User: The target is the DRBM domain of bovine interferon-inducible double-stranded RNA-dependent protein kinase activator A.

Target sequence: NPIGSLQELAIHHGWRLPEYTLSQEGGPAHKREYTTICRLESFMETGKGASKKQAKRNAAEKFLAKFSN

Starting antibody Fv, numbered sequentially along its heavy (H:) and light (L:) chains: VH: QVQLQESGPGLVKPSQTLSLTCSFSGFSLTTIIYAVGWIRQPSGKGLEWLAYITSYDAKVYNPSLKSRLTISKDTSKNQVSLKITSVTAADTAVYFCARLTGRGFDYWGQGTLVTVSS VL: DIQMTQSTSSLSASVGDRVTITCRASQRIDEYLAWYQQKPGKAVKLLIYYGDDLQSGVPSRFSGSGSGTDYTLTISSLQQEDFATYFCQQAYDFPWTFGQGTKLEIK

This is the structural model for those sequences.
Amino acid sequence: NPIGSLQELAIHHGWRLPEYTLSQEGGPAHKREYTTICRLESFMETGKGASKKQAKRNAAEKFLAKFSN
Amino acid sequence: QVQLQESGPGLVKPSQTLSLTCSFSGFSLTTIIYAVGWIRQPSGKGLEWLAYITSYDAKVYNPSLKSRLTISKDTSKNQVSLKITSVTAADTAVYFCARLTGRGFDYWGQGTLVTVSS
Amino acid sequence: DIQMTQSTSSLSASVGDRVTITCRASQRIDEYLAWYQQKPGKAVKLLIYYGDDLQSGVPSRFSGSGSGTDYTLTISSLQQEDFATYFCQQAYDFPWTFGQGTKLEIK
Repeated sequence: NPIGSLQELAIHHGWRLPEYTLSQEGGPAHKREYTTICRLESFMETGKGASKKQAKRNAAEKFLAKFSN
Repeated sequence: QVQLQESGPGLVKPSQTLSLTCSFSGFSLTTIIYAVGWIRQPSGKGLEWLAYITSYDAKVYNPSLKSRLTISKDTSKNQVSLKITSVTAADTAVYFCARLTGRGFDYWGQGTLVTVSS
Repeated sequence: DIQMTQSTSSLSASVGDRVTITCRASQRIDEYLAWYQQKPGKAVKLLIYYGDDLQSGVPSRFSGSGSGTDYTLTISSLQQEDFATYFCQQAYDFPWTFGQGTKLEIK
């Protein structure tokens, strides 16, 4: 659960929790695509998905991957 | 299985330092996803968050009280402590400790009443 | 500071009723909202986190909803053990703050 894992990371650093902003929503009704920006402190990542929750999850996963490098 | 218990002095005189201890079992602060926080509730009033401390010793305080609060931990004893300096009657409350995760405060102690009285 | 307002301080209902408790934040909190249940003599219990996620071990009759500044806790079929005081809490910004509470009384 990358959304939950990113929240745990934020808490462990004493940071505010990640902020998710819907930056783009589009496509036909049968093929919706959402793009979400995840901001945590001075860092950010984007994620895309077929639902708002999946776009959030994908943004969080990208964010976590950057910290593991 | 997860349990937390607060202990404190019961009665504290104005201007003194209030010391509280949270003893817990069923989890450890060697596990990075857990933290412990303190919340208080004055009689007949709402809850007020005070502070938390993480497994990596990060400490976060309510800004309105930060100058008077000190949180610390003893990981080997499964204890977290809170000190509040220069107490007044406004600090009379039930004090709770609670485990904090990314989900919020998922397990709480039963609370301990502290009365500030001259 | 973000103020959390529960407009109803006390609510009476009967066993079996559907009950809704509301909570409004003074600014957007983006679903960083938890609901807690407090009963006299018992430890406070987390019910809902992240606005609508049900905590493990909490009966499915409890649910959360809302977005932005407006959030609700719903009990779909009220049981005797559900009379308690319910608090919302935001975790969007420090200091973390709680609503004043809504006391649910059984008729």

Reply: All structures and binding changes discussed here are computed predictions, not measurements.

User: Describe the change in predicted affinity resulting from L:R28M.

Reply: Predicted affinity falls. L:Arg28, in CDR-L1, only grazes the target's Glu19, and the mutant cannot be placed reliably. Losing a positive charge near that glutamate may matter, but so faint a contact explains little.

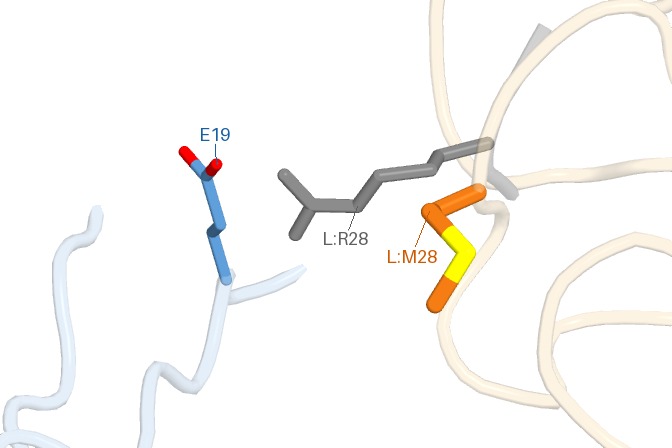
L:R28M beside target Glu19, with the old side chain gray, the new one orange and target residues blue. These views use one predicted model apiece and draw its polar contacts as dashes; some don't hold up in repeat predictions, and the text doesn't count them.

User: What's the likely effect of L:F94I?

Reply: A predicted loss in binding. L:Phe94, in CDR-L3, rests against the target's Trp15 and Arg16. The mutant's pose is uncertain, but a branched isoleucine probably cannot reproduce the ring's flat packing surface.

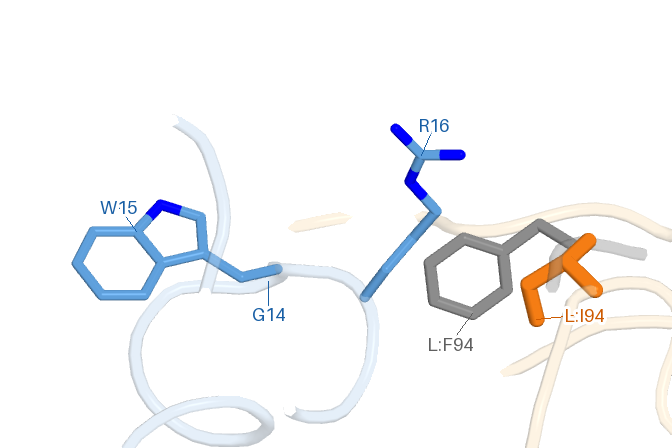
L:F94I with target Gly14, Trp15 and Arg16.

User: Does H:I33L/H:Y52T/H:L100V hurt binding?

Reply: Yes, it is predicted to. H:Ile33 lies against target Glu8, while H:Tyr52 and H:Leu100 both contact target Ile11. Smaller residues could uncover that hydrophobic side chain, though no dependable pose emerges and no single replacement can be blamed.

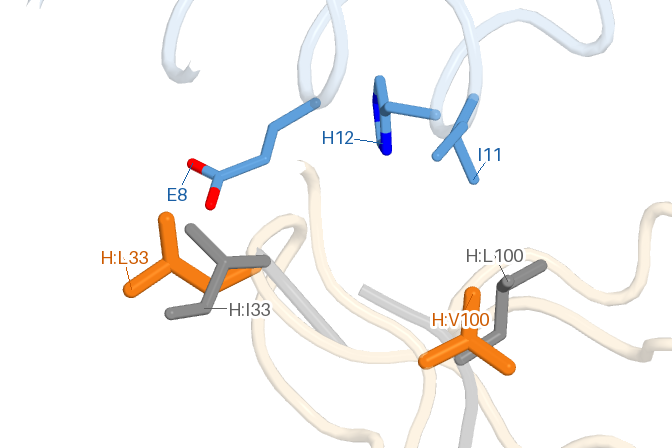
H:I33L and H:L100V with target Glu8, Ile11 and His12.

User: Is the interaction likely to be reinforced by H:Y34P/H:S55W/L:D53L?

Reply: No, it is expected to weaken. H:Ser55 just brushes target His12, and the other two make no consistent contact. With the mutant's placement unresolved, the contacts don't explain the loss.

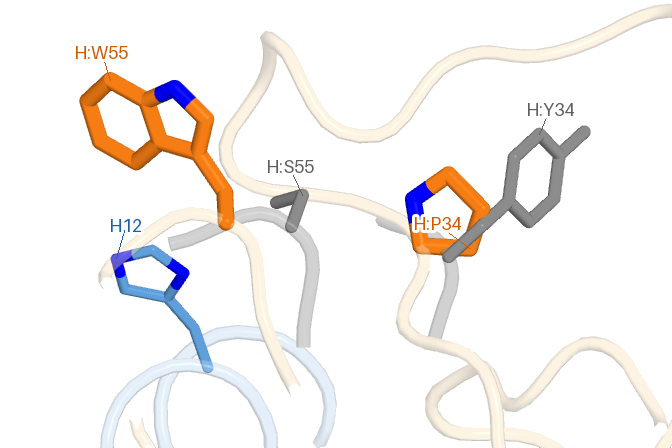
H:S55W and H:Y34P with target His12.

User: Evaluate H:G102A/L:Y32M/L:D93S against the best design so far.

Reply: It probably underperforms, and its modelled pose is unreliable. The H:Gly102 backbone hydrogen-bonds to target Gln7, L:Tyr32 covers target Gln7, Leu17 and Pro18, and L:Asp93 forms a salt bridge with target Arg16. Removing the ring and the charge is plausibly costly, but the three effects can't be separated.

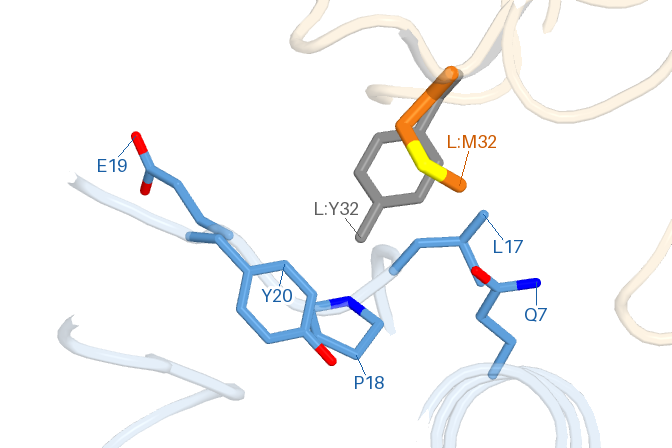
L:Y32M, overlaid on the earlier pose, with target Gln7, Leu17 and Pro18.

User: How does predicted affinity change with H:Y52S?

Reply: It falls. H:Tyr52, in CDR-H2, leans on the target's helical Ile11. Serine is presumably too short to reach it, although the mutant has no trustworthy pose to confirm this.

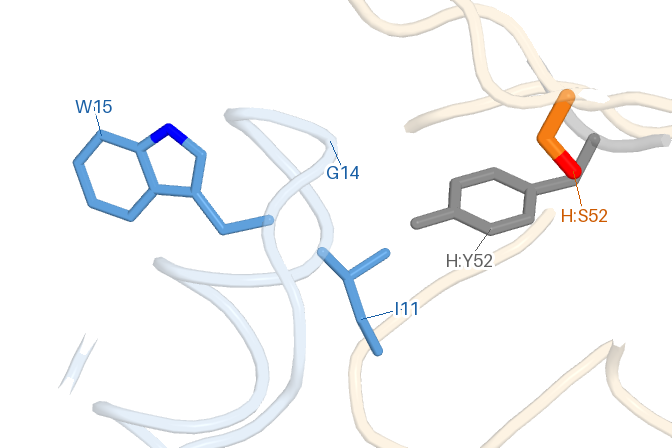
H:Y52S with target Ile11, Gly14 and Trp15.

User: What's the likely effect of H:I32L?

Reply: No real change is predicted, so the start remains the best design so far. H:Ile32, in CDR-H1, hydrogen-bonds to target His12 through its backbone. Leucine could do likewise, though its placement is uncertain.

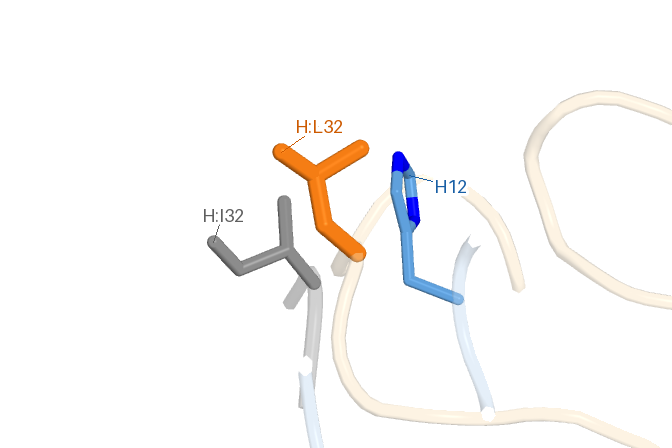
H:I32L beside target His12.

User: Does H:Y52Q hurt binding?

Reply: Yes, predicted binding suffers, and no clear pose emerges. Glutamine is longer than serine, but its flexible, polar side chain seems a poor substitute for a ring against target Ile11.

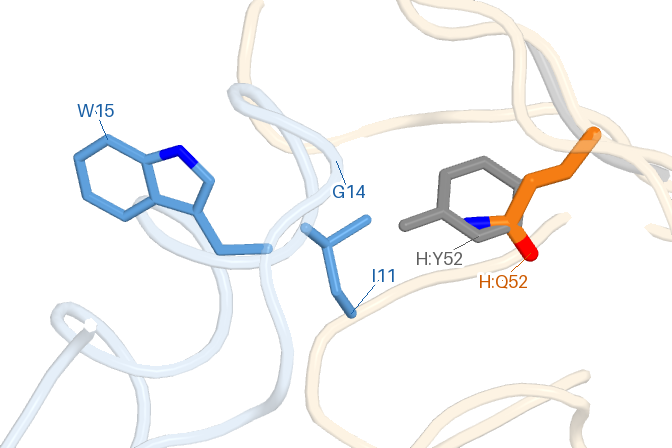
H:Y52Q, overlaid on the earlier pose, with target Ile11, Gly14 and Trp15.

User: Is the interaction likely to be reinforced by H:I32H/L:Y32F/L:Y50M?

Reply: No, the prediction is that it is undermined. L:Tyr32 hydrogen-bonds to the target's Pro18 backbone, while L:Tyr50 touches target Ile3 and hydrogen-bonds to target Lys56. Losing both hydroxyls may hurt, but three replacements and an unsettled pose leave the cause open.

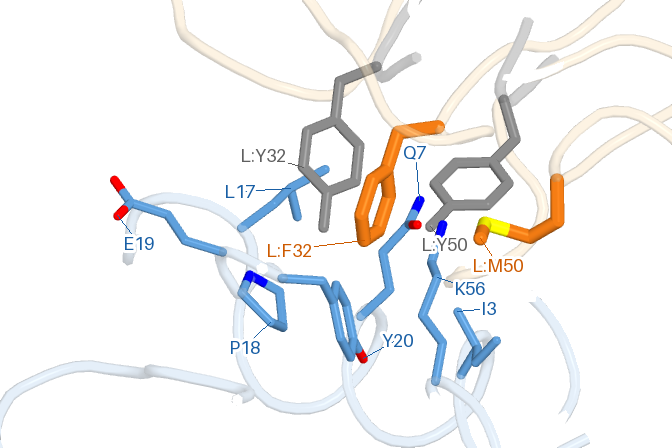
L:Y32F and L:Y50M with target Ile3, Gln7, Pro18 and Lys56.

User: Evaluate H:Y52W against the best design so far.

Reply: It is predicted to underperform. Aromatic character alone is apparently insufficient beside target Ile11. Tryptophan may be too bulky for tyrosine's place, though its own contacts can't be established.

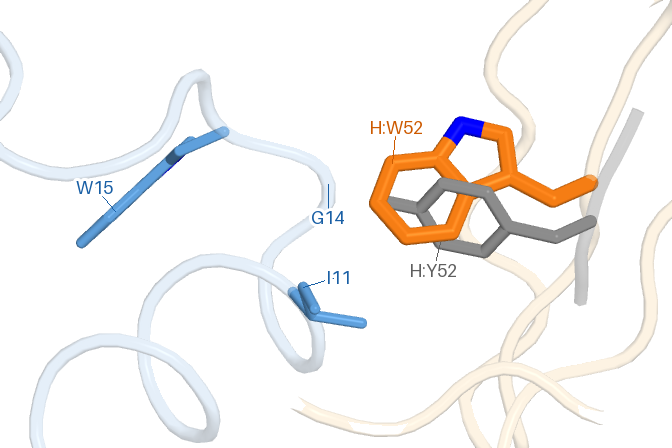
H:Y52W with target Ile11, Gly14 and Trp15.

User: Describe the change in predicted affinity resulting from H:G102Y.

Reply: Predicted affinity rises sharply, making this the best design so far. H:Gly102, in CDR-H3, offers only a backbone hydrogen bond to target Gln7, whereas tyrosine lies across the target helix at Gly4, Gln7 and Glu8. A helical glycine leaves an open patch of surface, which the ring probably fills.

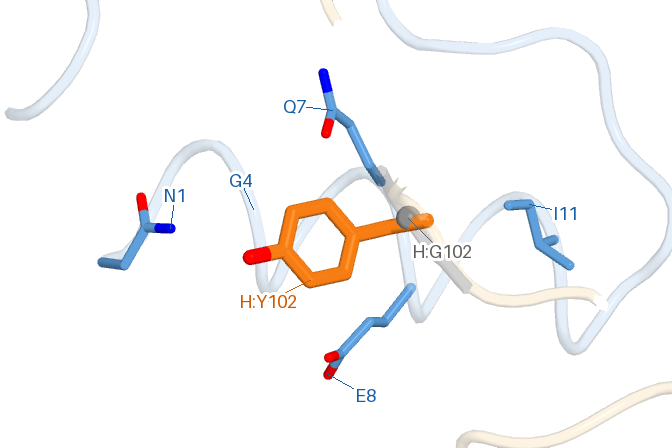
H:G102Y with target Gly4, Gln7 and Glu8.

User: With H:G102Y carried forward, what's the likely effect of L:F94Q?

Reply: A large predicted loss in binding. Phenylalanine's packing against target Trp15 and Arg16 gives way to a glancing contact with target Gly14. H:Leu100 also loses target Ile11, suggesting that the ring helps seat neighbouring parts of the interface.

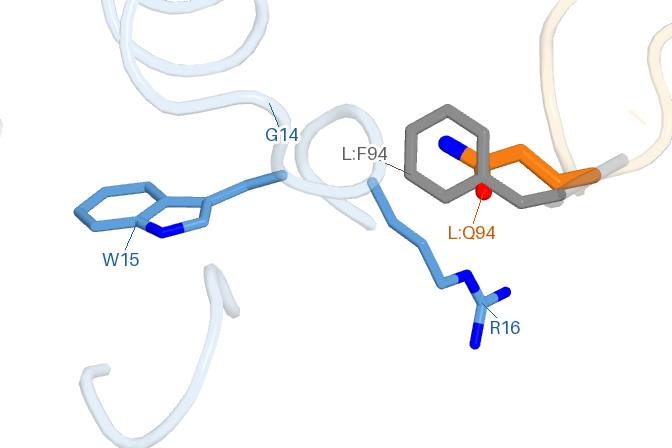
L:F94Q with target Gly14, Trp15 and Arg16.

User: Does H:T54E hurt binding?

Reply: Yes, severely, according to the prediction. H:Thr54, in CDR-H2, nestles against target His12 and hydrogen-bonds to its backbone. Glutamate is longer, charged and lacks the hydroxyl donor, so it probably can't keep that fit; the mutant finds no convincing pose.

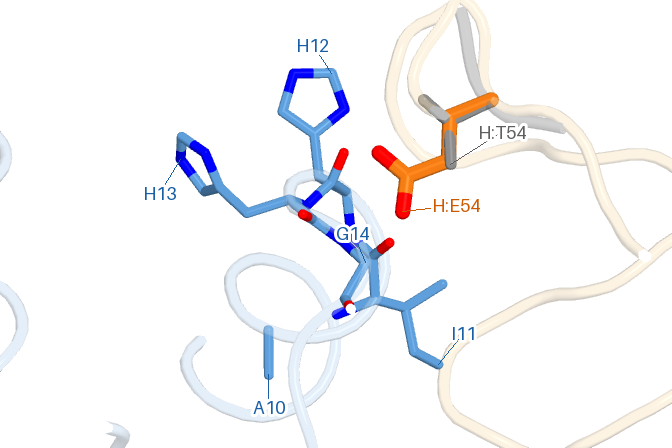
H:T54E, overlaid on the earlier pose, with target Ile11, His12 and His13.

User: Is the interaction likely to be reinforced by L:Y32W?

Reply: No, it is expected to weaken greatly. L:Tyr32, in CDR-L1, fits against target Gln7, Leu17 and Pro18 while bonding to the proline's backbone. A larger ring without the hydroxyl may be unable to do both, though the new arrangement is unclear.

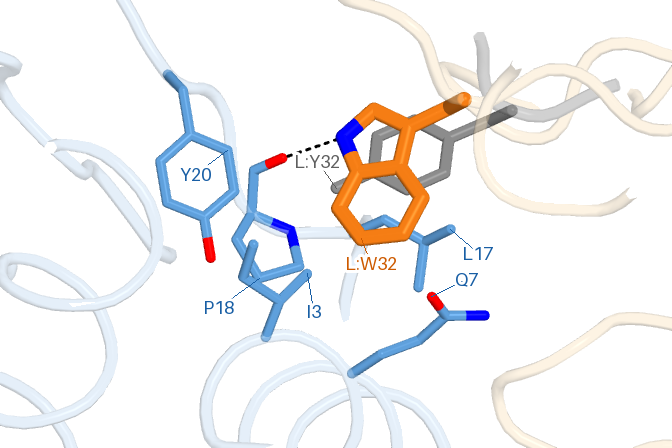
L:Y32W with target Gln7, Leu17 and Pro18.

User: Evaluate H:Y52F against the best design so far.

Reply: It probably underperforms. The modelled phenylalanine contacts target Gly14 instead of Ile11. Since only the hydroxyl is removed, that group may help hold the ring in position.

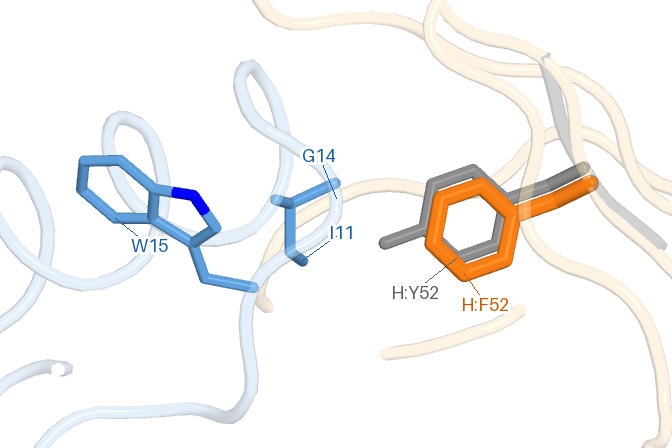
H:Y52F with target Ile11, Gly14 and Trp15.

User: How does predicted affinity change with H:I33K?

Reply: It rises, and this mutant becomes the best design so far. H:Ile33, in CDR-H1, packs against target Glu8, which lysine only skims. Elsewhere, H:Tyr52 gains a hydrogen bond to the target's Ile11 backbone, while H:Ile32 loses its bond to target His12. Charge attraction to Glu8 might contribute, but no salt bridge appears.

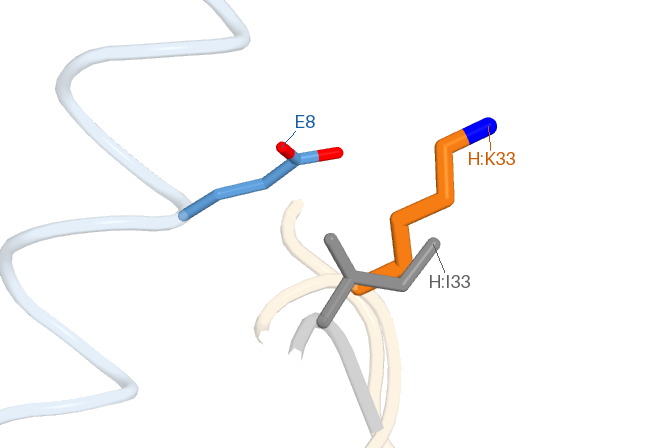
H:I33K beside target Glu8.

User: With H:I33K also kept, what's the likely effect of L:Y32H?

Reply: A steep loss in predicted binding. Histidine keeps the contact with target Leu17 and the bond to the Pro18 backbone, but no longer packs against target Gln7 or Pro18. New Gln7 contacts from H:Tyr102 and L:Tyr50 apparently can't compensate for the smaller ring.

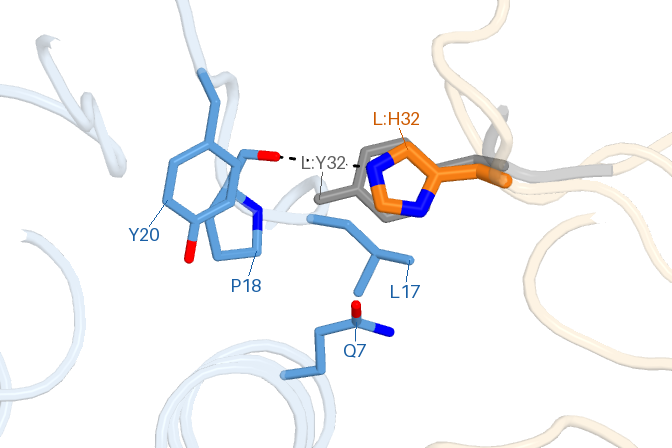
L:Y32H with target Gln7, Leu17 and Pro18.

User: Does H:Y56I/L:Y92A/L:F94W hurt binding?

Reply: No, it is predicted to help, and all three replacements are kept. H:Ile56 reaches target His12 and His13, where tyrosine meets only His12. L:Ala92 gives up tyrosine's packing and hydrogen bond with target Glu19, and L:Trp94 retains target Arg16 but not Trp15. Meanwhile, H:Ile32 gains contact with target Glu8 and Leu9, and L:Glu31 regains the starting design's salt bridge with target Lys56. Broader coverage of the helix may outweigh the losses, but no single replacement can take credit.

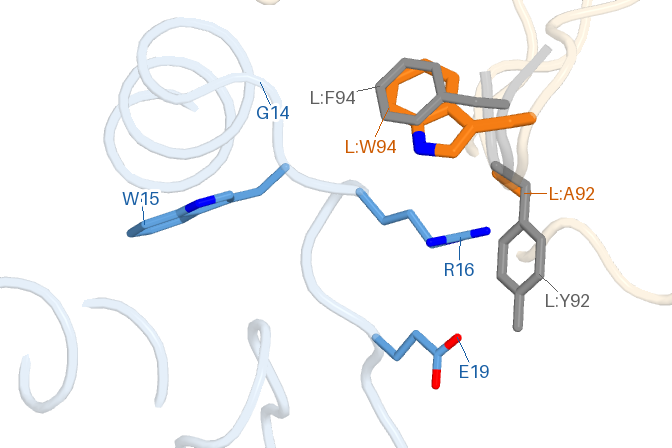
L:F94W and L:Y92A with target Trp15, Arg16 and Glu19.

User: Which design is best overall?

Reply: The one carrying H:I33K/H:Y56I/H:G102Y/L:Y92A/L:F94W, which has a confidently modelled interface and far better predicted binding than the start.

Its sequence: VH: QVQLQESGPGLVKPSQTLSLTCSFSGFSLTTIKYAVGWIRQPSGKGLEWLAYITSIDAKVYNPSLKSRLTISKDTSKNQVSLKITSVTAADTAVYFCARLTYRGFDYWGQGTLVTVSS VL: DIQMTQSTSSLSASVGDRVTITCRASQRIDEYLAWYQQKPGKAVKLLIYYGDDLQSGVPSRFSGSGSGTDYTLTISSLQQEDFATYFCQQAADWPWTFGQGTKLEIK

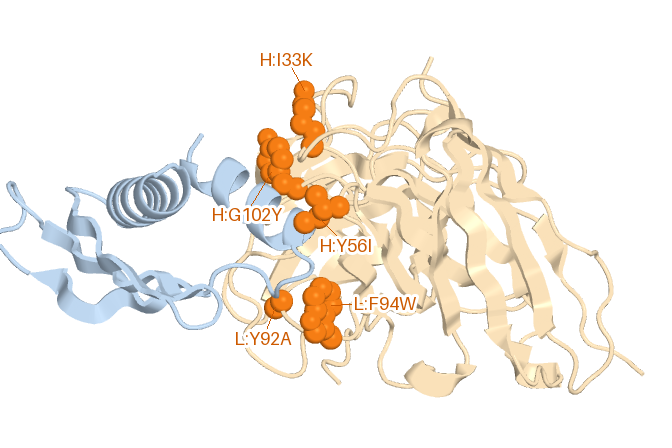
The whole final complex, with the target pale blue, the binder pale orange and side chains differing from the start as orange spheres.

User: What does this target want from a binder?

Reply: The predictions favor close coverage of the target's first helix. Tyrosine at H:102, spanning target Gly4, Gln7 and Glu8, brings the largest gain. H:Tyr52 and the small H:Thr54 combine packing with hydrogen bonds to the target backbone at Ile11 and His12, while aliphatic H:Ile32, H:Ile56 and H:Leu100 line the same helix. Lysine is preferred to isoleucine at H:33, near target Glu8.

Along the adjoining target loop, they favor tyrosine at L:32 and an aromatic ring at L:94. Acidic L:Asp93 and L:Glu31 pair with target Arg16 and Lys56, respectively.

They argue against replacing H:Tyr52 or L:Tyr32, even with other aromatics, putting glutamate at H:54, or removing the ring at L:94.